# Substitutions in an antibody Fv against a Piscirickettsia DUF559 protein

The binder covered a surface of loops, helices and a strand on a DUF559 domain-containing protein from Piscirickettsia, where hydrophobic side chains lay among charged ones. All structures and outcomes were computed, with nothing measured in a laboratory.

Target: MPSRVSAGERAFKLHCRLEKITLPEQEYRFHKTRKWRFDFAWPDLKIAVEVEGGAYSQGRHTRGKGFEADCEKYNTATESGWRVFRYSTQQVSQYIAIRQLKRVLEKYHVDD

Starting Fv: VH: EVQLVESGGGLVQPGGSLRLSCAASGFSIRYRAMHWVRQAPGKGLEWVAAIDPLEDKTYYADSVKGRFTISADTSKNTAYLQMNSLRAEDTAVYYCSRSSILKALAVWGQGTLVTVSS VL: DIQMTQSPSSLSASVGDRVTITCRASQDIDDSLAWYQQKPGKAPKLLIYSADKLQSGVPSRFSGSRSGTDFTLTISSLQPEDFATYYCQQYDDYPWTFGQGTKVEIK

Modelled complex:
């Protein structure tokens, strides 16, 4: 089966290129035993980005066990020192995501 | 500590070949573009080549296209510059550099000298 | 290819002077312009990226600015350790290109 990339994820990559930001790793596994993945990561900076394609649906993120599984994933990421940024596909398309991430990369001098 | 160490420079005759190495430590070269920049004695800086491992793309200055090949071995955390058909004007100190997340060249090695002379 | 025209090629200045170096791009490069300092026998050191952003660890007396395709590096009060050669460099499009450099010397 060919790999699937949402419109939001494709837009995010394009925005990285337009803003001269190094493309992040895609579908990054951050835990050695659990199958958790970030949509995008800069692992050497411990910055991750999630594009929530189902934010306006009655999908996994709004139901009890799915919500609790997400809580476990993101709390574990936080405990390990990750900075996880989460955006809807609409926020990505509106340039909100990349504008914020560029400020983050500039402000924290995470580069080096 | 983030470091880059070049090696492999030396004296070579015109038409010869040489391979430069750039050993990286303190970060993985998988996540950043690696660059070679050269400086002829008493002259300015000249960008030579880049490799972007995530996009699987290489780029070259016109002066070296077809003669030089940049590559990377992530298992050894090392970038390489294979230089073929060397000419006198290729004589320079060759620096390895890593781009910042915002693309500028923030990390540099101390350089390795390549001398092309009969 | 994008040409970077840097001026002056050299200048003489005294400690405490305000020093200005300019760089002109042959086409629009947005803010994809960096400034480097290089001392004899040493690798270049990044000072400014994105035209006007100060790299971590670089003294605040260094600043960059942009007007269209004209870029300026300013040292507000020159210090003894600032005598060096300075290069601009565009990273908007490959091949990346440097200006020819400006040597800042003691008057």
């Amino acid at each position: 089966m060919p790999s699937r990339v949402s419109a939001g994820e494709r837009a995010f990559k394009l925005h990285c290129r337009l803003e001269k930001i190094t493309l992040p790793e895609q579908e990054y596994r951050f835990h050695k035993t659990r199958k958790w993945r970030f949509d995008f990561a800069w692992p050497d900076l411990k910055i991750a980005v999630e594009v929530e394609g189902g934010a306006y649906s009655q999908g996994r993120h709004t139901r009890g066990k799915g919500f609790e599984a997400d809580c476990e994933k993101y709390n574990t990421a936080t405990e390990s020192g990750w900075r996880v940024f989460r955006y809807s596909t609409q926020q990505v398309s509106q340039y909100i995501a990349i504008r914020q991430l560029k400020r983050v990369l500039e402000k924290y001098h995470v580069d080096d | 500590e983030v470091q880059l160490v070049e090696s492999g420079g030396g004296l070579v005759q015109p038409g010869g070949s040489l391979r430069l190495s750039c050993a990286a430590s303190g970060f993985s070269i998988r996540y950043r573009a690696m660059h070679w920049v050269r400086q002829a004695p008493g002259k300015g800086l000249e960008w030579v080549a880049a490799i972007d491992p995530l996009e699987d793309k290489t780029y070259y200055a016109d002066s070296v296209k077809g003669r030089f090949t940049i590559s990377a071995d992530t298992s050894k955390n090392t970038a390489y510059l294979q230089m073929n058909s060397l000419r006198a004007e290729d004589t320079a100190v060759y620096y390895c550099s890593r781009s910042s997340i915002l693309k500028a060249l923030a990390v540099w090695g101390q350089g390795t000298l390549v001398t092309v002379s009969s | 290819d994008i040409q970077m025209t840097q001026s002056p090629s050299s200048l003489s200045a005294s400690v405490g002077d305000r020093v200005t170096i300019t760089c002109r791009a042959s086409q629009d490069i947005d803010d994809s312009l960096a400034w480097y300092q290089q001392k004899p026998g040493k690798a270049p050191k990044l000072l400014i990226y994105s035209a006007d952003k100060l790299q971590s660890g670089v003294p605040s007396r260094f600043s960059g600015s942009r007007s269209g395709t004209d870029f300026t590096l300013t040292i507000s009060s020159l210090q003894p350790e600032d005598f060096a050669t300075y290069y601009c460099q565009q990273y908007d499009d490959y091949p990346w290109t440097f200006g020819q450099g400006t040597k800042v010397e003691i008057k």

Numbering ran sequentially along each chain. Binder residues are marked heavy-chain or light-chain, and all others belong to the target. Each round was compared with the template, the best design up to that point.

## Heavy-chain L102I/V107I

L102I/V107I was predicted to impair binding. In CDR-H3, heavy-chain Leu102 had rested against helical Leu105 and Glu106, whereas isoleucine met His109 instead. Heavy-chain position 107 made no consistent contact either way. Isoleucine's earlier branching may have suited the helix less well, although the substitutions were not separated.

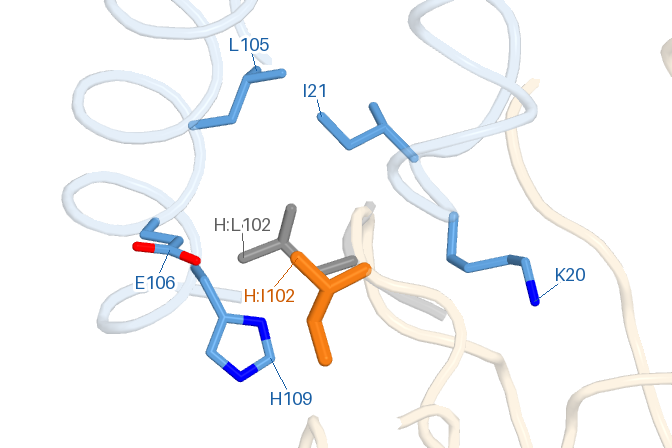
Heavy-chain L102I near target Leu105, Glu106 and His109, with the old side chain gray, the new one orange and the target blue. Each close-up shows one of several predicted models, with close polar atoms joined by dashes; a bond that most other predictions lack is treated as absent in the text.

## Heavy-chain E55F

E55F was predicted to weaken binding sharply. Heavy-chain Glu55, in CDR-H2, had formed a salt bridge with Arg17 and lain against Leu23. The variant could not be placed reliably, probably because phenylalanine offered no charge to pair with the arginine.

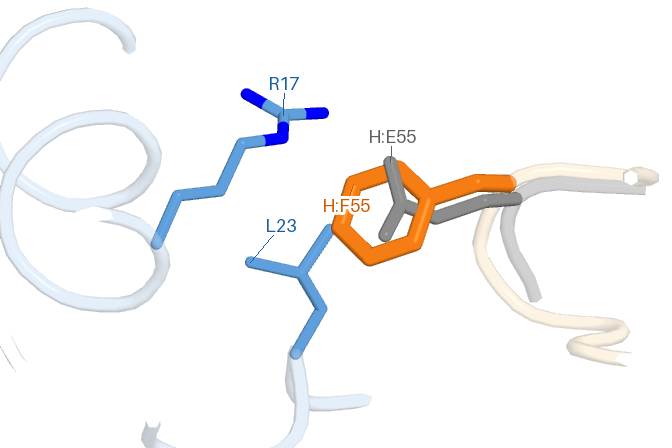
Heavy-chain E55F overlaid on the template's pose, near target Arg17 and Leu23.

## Heavy-chain L102E and light-chain Y49T

This pair was predicted to be very harmful, leaving no dependable binding geometry. Glutamate replaced a leucine that had contacted Leu105 and Glu106, plausibly trading hydrophobic packing for charge repulsion. Light-chain Tyr49, in the framework, had only grazed Glu106, but its share was unresolved.

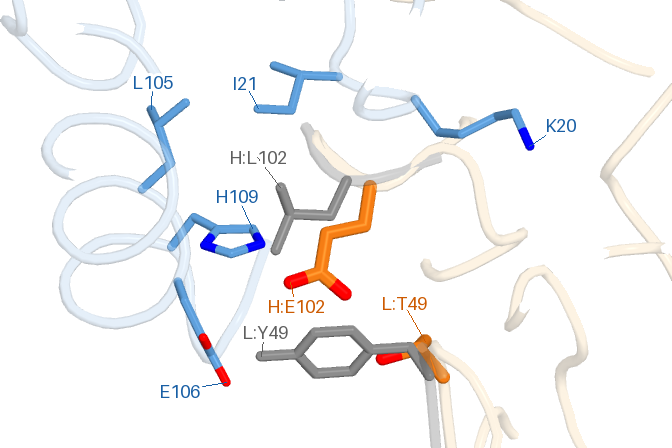
Heavy-chain L102E and light-chain Y49T with target Leu105, Glu106 and His109.

## Heavy-chain R98Y/V107P

The R98Y/V107P variant was expected to be a much weaker binder, and its placement was uncertain. Heavy-chain Arg98 had lightly touched Asp111 and Asp112, while heavy-chain Val107 had no persistent contact. Lost charge attraction or distortion of CDR-H3 by proline could have been responsible.

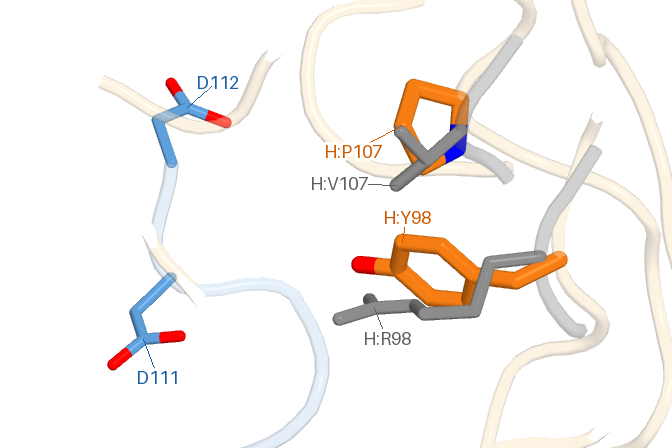
Heavy-chain R98Y/V107P with target Asp111 and Asp112.

## Heavy-chain I101Q/K103Y

I101Q/K103Y was predicted to impair binding severely, and no credible complex emerged. Heavy-chain Ile101, in CDR-H3, had hydrogen-bonded to Thr22 through its backbone and nestled among Thr22, Trp42, Leu45 and Leu105. Polar glutamine probably suited that largely hydrophobic pocket poorly. Replacing heavy-chain Lys103, which had lain against Lys20 and Ile21, may also have contributed.

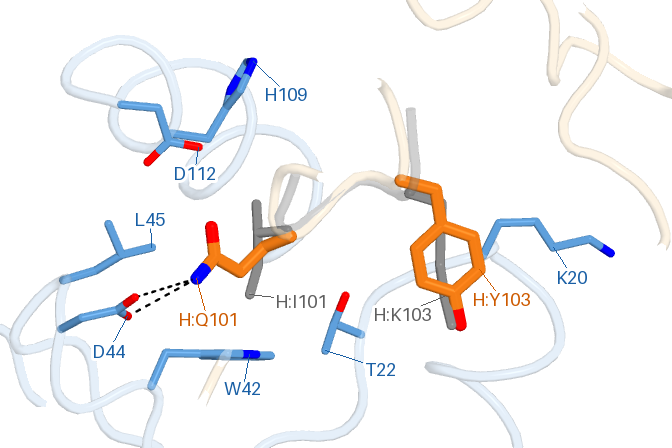
Heavy-chain I101Q/K103Y with target Lys20, Thr22, Trp42 and Leu45.

## Heavy-chain I101N and light-chain S56P

Together these were predicted to be strongly harmful, with no reliable placement. Asparagine put a short amide in the same hydrophobic pocket, a likely mismatch. Light-chain Ser56, in CDR-L2, had merely brushed His109, though an effect of proline on that loop could not be excluded.

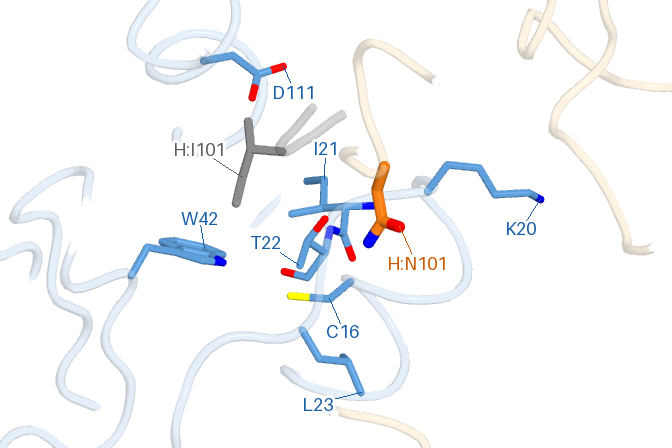
Heavy-chain I101N overlaid on the template's pose, near target Ile21, Thr22 and Trp42.

## Heavy-chain R32N

R32N was predicted to weaken binding greatly. Heavy-chain Arg32, in CDR-H1, had formed salt bridges with Asp44 and Asp111. Asparagine lacked both its reach and its charge, which probably explained why no convincing complex remained.

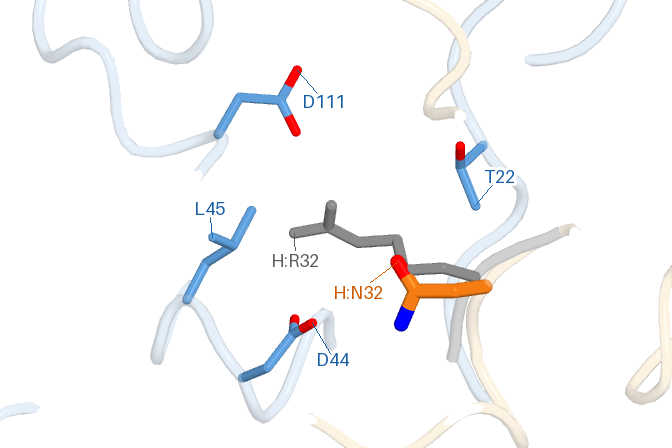
Heavy-chain R32N overlaid on the template's pose, near target Asp44 and Asp111.

## Heavy-chain Y31L/E55I

A far weaker binder was expected from Y31L/E55I, whose position on the target was unresolved. Heavy-chain Tyr31, in CDR-H1, had leaned on Glu25 and Pro43. Isoleucine removed the charge that paired with Arg17, which could have sufficed given the E55F result.

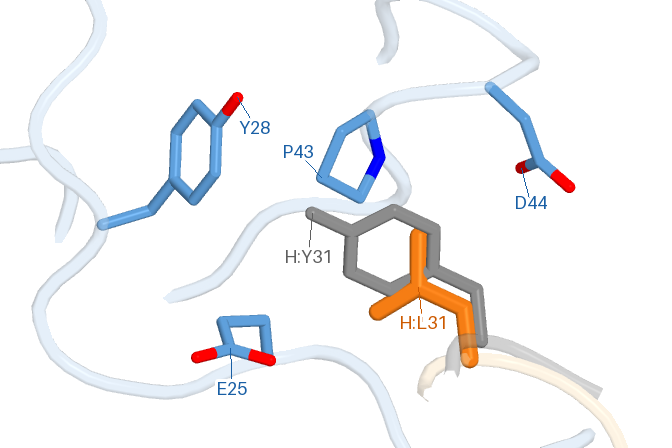
Heavy-chain Y31L overlaid on the template's pose, near target Glu25 and Pro43.

## Heavy-chain I101F

I101F was predicted to be very harmful and gave no trustworthy geometry. Phenylalanine kept the side chain hydrophobic, so the pocket lined by Trp42, Leu45 and Leu105 apparently also selected for size and shape.

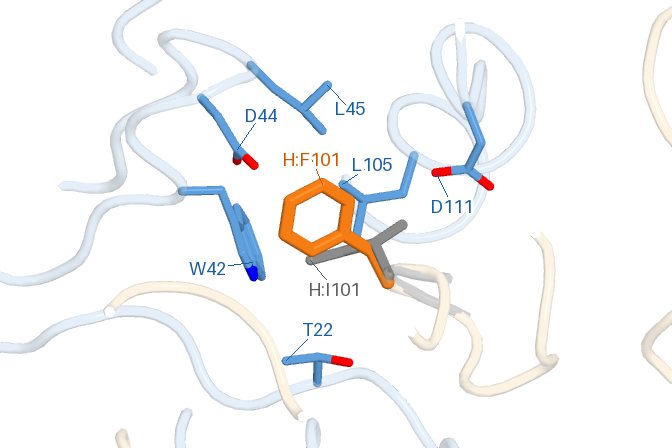
Heavy-chain I101F with target Thr22, Trp42, Leu45 and Leu105.

## Heavy-chain Y31S/S100N

Y31S/S100N was predicted to improve binding and became the template. Serine exchanged the tyrosine's packing on Glu25 and Pro43 for glancing contacts with Thr22, Glu25 and Asp44. In CDR-H3, heavy-chain Ser100 had made a backbone hydrogen bond with Thr22, whereas asparagine rested against Asp112.

Elsewhere, heavy-chain Arg30, Leu54 and Glu55 gained packing on Glu25, Leu23 and Arg17, respectively, while heavy-chain Leu102 lost Leu105. The Fv may have settled differently, but neither substitution could be credited alone.

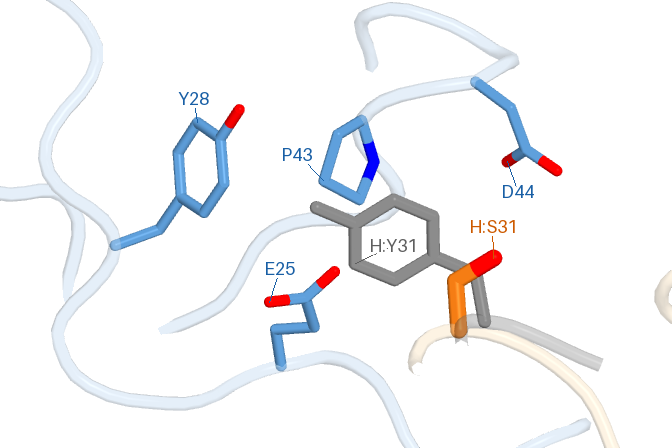
Heavy-chain Y31S with target Glu25, Pro43 and Asp44.

## Heavy-chain E55S/I101L

E55S/I101L was predicted to impair binding drastically, leaving the complex ill-defined. Serine could not keep the Arg17 salt bridge, and leucine changed the branching of the side chain between Trp42, Leu45 and Leu105. Either could have accounted for the loss.

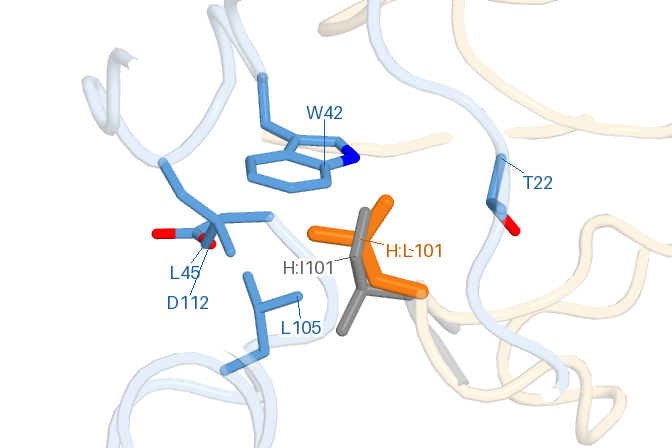
Heavy-chain I101L with target Thr22, Trp42, Leu45 and Leu105.

## Heavy-chain L102F/K103L

L102F/K103L was predicted to strengthen binding, and both substitutions were carried forward. Phenylalanine kept the leucine's contacts with Ile21 and Glu106 and regained Leu105. At heavy-chain position 103, packing shifted from Lys20 and Ile21 to Lys20 and Thr22. The ring may have covered the helix more fully, and removing a positive charge beside Lys20 may have eased repulsion.

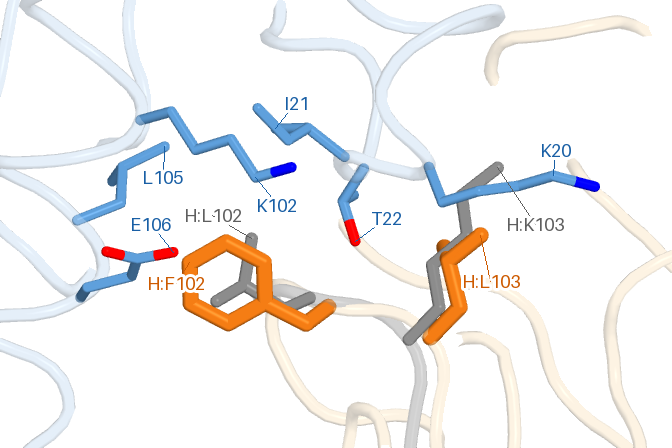
Heavy-chain L102F/K103L with target Lys20, Ile21, Thr22, Leu105 and Glu106.

## Heavy-chain R32M

R32M was predicted to be strongly harmful. The template's arginine had paired with Asp44 and Asp112, whereas methionine only skimmed Thr22. New contacts elsewhere, including a salt bridge from heavy-chain Arg98 to Asp111, did not compensate. A long side chain without charge was apparently insufficient.

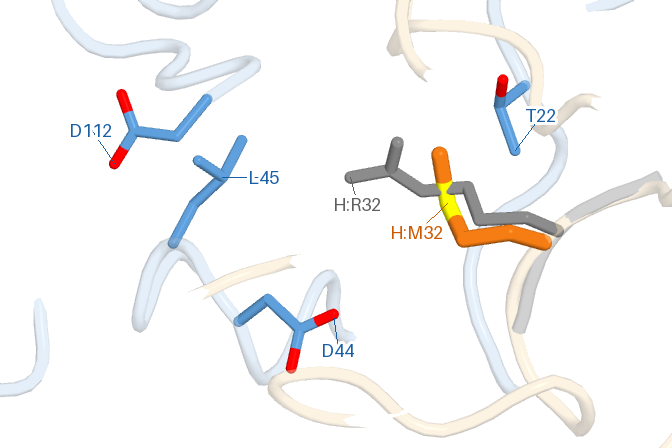
Heavy-chain R32M with target Thr22, Asp44 and Asp112.

## Light-chain Q55E/S56N

Q55E/S56N was predicted to be harmless but offered no clear gain, so the template was unchanged. The original CDR-L2 residues had made marginal contact with Asp112 and Asp111. Glutamate hydrogen-bonded to His109 and asparagine lay against Val110, suggesting that new contacts at this edge added little.

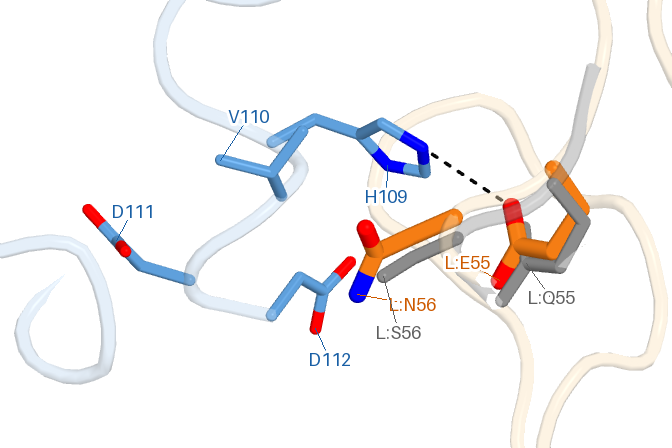
Light-chain Q55E/S56N with target His109, Val110, Asp111 and Asp112.

## Heavy-chain S99E

S99E was predicted to be helpful and entered the template. The CDR-H3 serine had made no lasting target contact, and glutamate only grazed Thr22, so direct contacts did not explain the gain. Heavy-chain Ser31 acquired a hydrogen bond to Glu25, and light-chain Ser32 one to Lys20, while light-chain Asp92 lost a backbone hydrogen bond with Lys20. The effect may have been indirect.

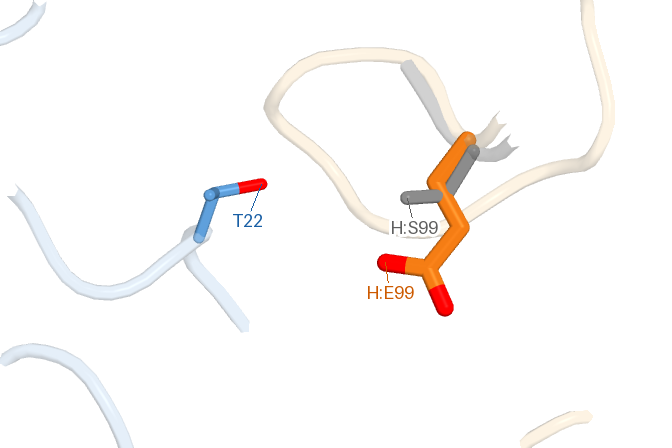
Heavy-chain S99E with target Thr22.

## Heavy-chain R32L

The R32L variant was expected to be a far weaker binder. Leucine packed against Thr22 but gave up the salt bridges to Asp44 and Asp112. Heavy-chain Arg98 switched from Asp112 to Asp111, and heavy-chain Ile101 lost contact with Leu45 and its hydrogen bond with Asp112. The arginine may therefore have helped seat CDR-H3 as well.

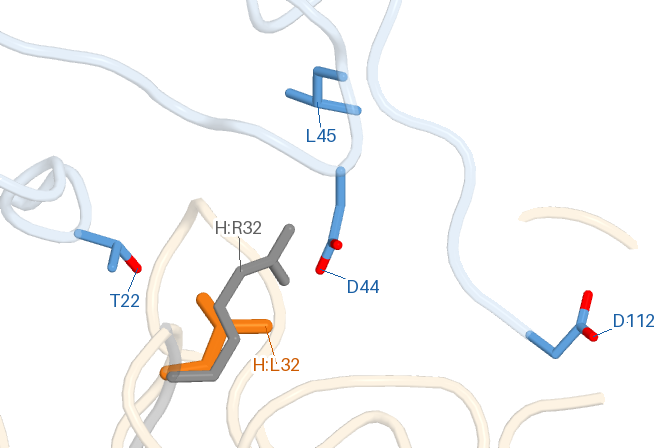
Heavy-chain R32L with target Thr22, Asp44 and Asp112.

## Heavy-chain I101W/F102Y

I101W/F102Y was predicted to weaken binding severely, and the Fv could not be positioned with confidence. Tryptophan was probably too large for the isoleucine's pocket, consistent with I101F. Tyrosine added a hydroxyl to a ring that had contacted Ile21, Leu105, Glu106 and His109, with an unknown effect of its own.

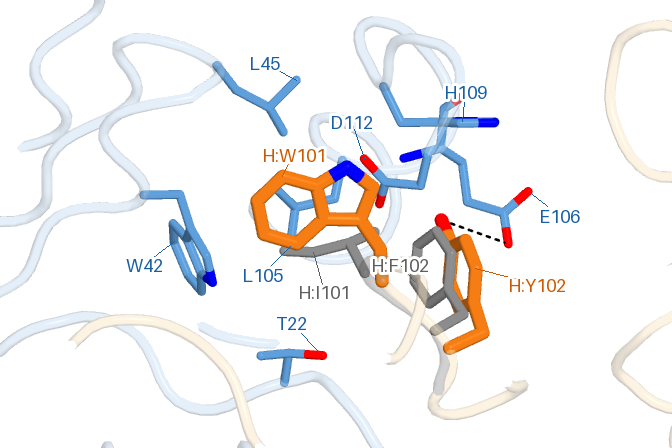
Heavy-chain I101W/F102Y with target Trp42, Leu45, Leu105, Glu106 and His109.

## The resulting design

The best design carried heavy-chain Y31S/S99E/S100N/L102F/K103L and the original light chain. Its interface was confidently modelled, and it was expected to be a much stronger binder than the starting Fv.

Final Fv: VH: EVQLVESGGGLVQPGGSLRLSCAASGFSIRSRAMHWVRQAPGKGLEWVAAIDPLEDKTYYADSVKGRFTISADTSKNTAYLQMNSLRAEDTAVYYCSRENIFLALAVWGQGTLVTVSS VL: DIQMTQSPSSLSASVGDRVTITCRASQDIDDSLAWYQQKPGKAPKLLIYSADKLQSGVPSRFSGSRSGTDFTLTISSLQPEDFATYYCQQYDDYPWTFGQGTKVEIK

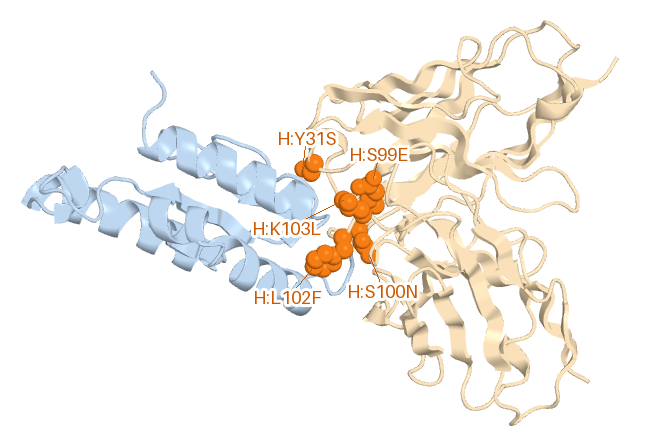
The whole final complex, with the target pale blue, the binder pale orange and side chains differing from the start as orange spheres.

## What the predictions favored

The predictions favored a hydrophobic CDR-H3 flanked by salt bridges. Heavy-chain Ile101 filled the pocket of Trp42, Leu45 and Leu105 while its backbone bonded to Thr22. Heavy-chain Arg32 supplied a long, positive side chain for Asp44 and Asp112, and heavy-chain Glu55 a negative one for Arg17. Heavy-chain Arg98 and light-chain Asp92 also paired with Asp112 and Lys20, though neither was tested alone.

The predicted gains came from heavy-chain Phe102 with Leu103 as nonpolar packing residues, from small, polar Ser31 with Asn100, and from Glu99. The changes to avoid were neutral residues at heavy-chain positions 32 and 55 and an aromatic ring at 101. Polar residues or leucine at heavy-chain 101, glutamate or isoleucine at 102, and proline at 107 also appeared unfavorable, but were seen only in combinations.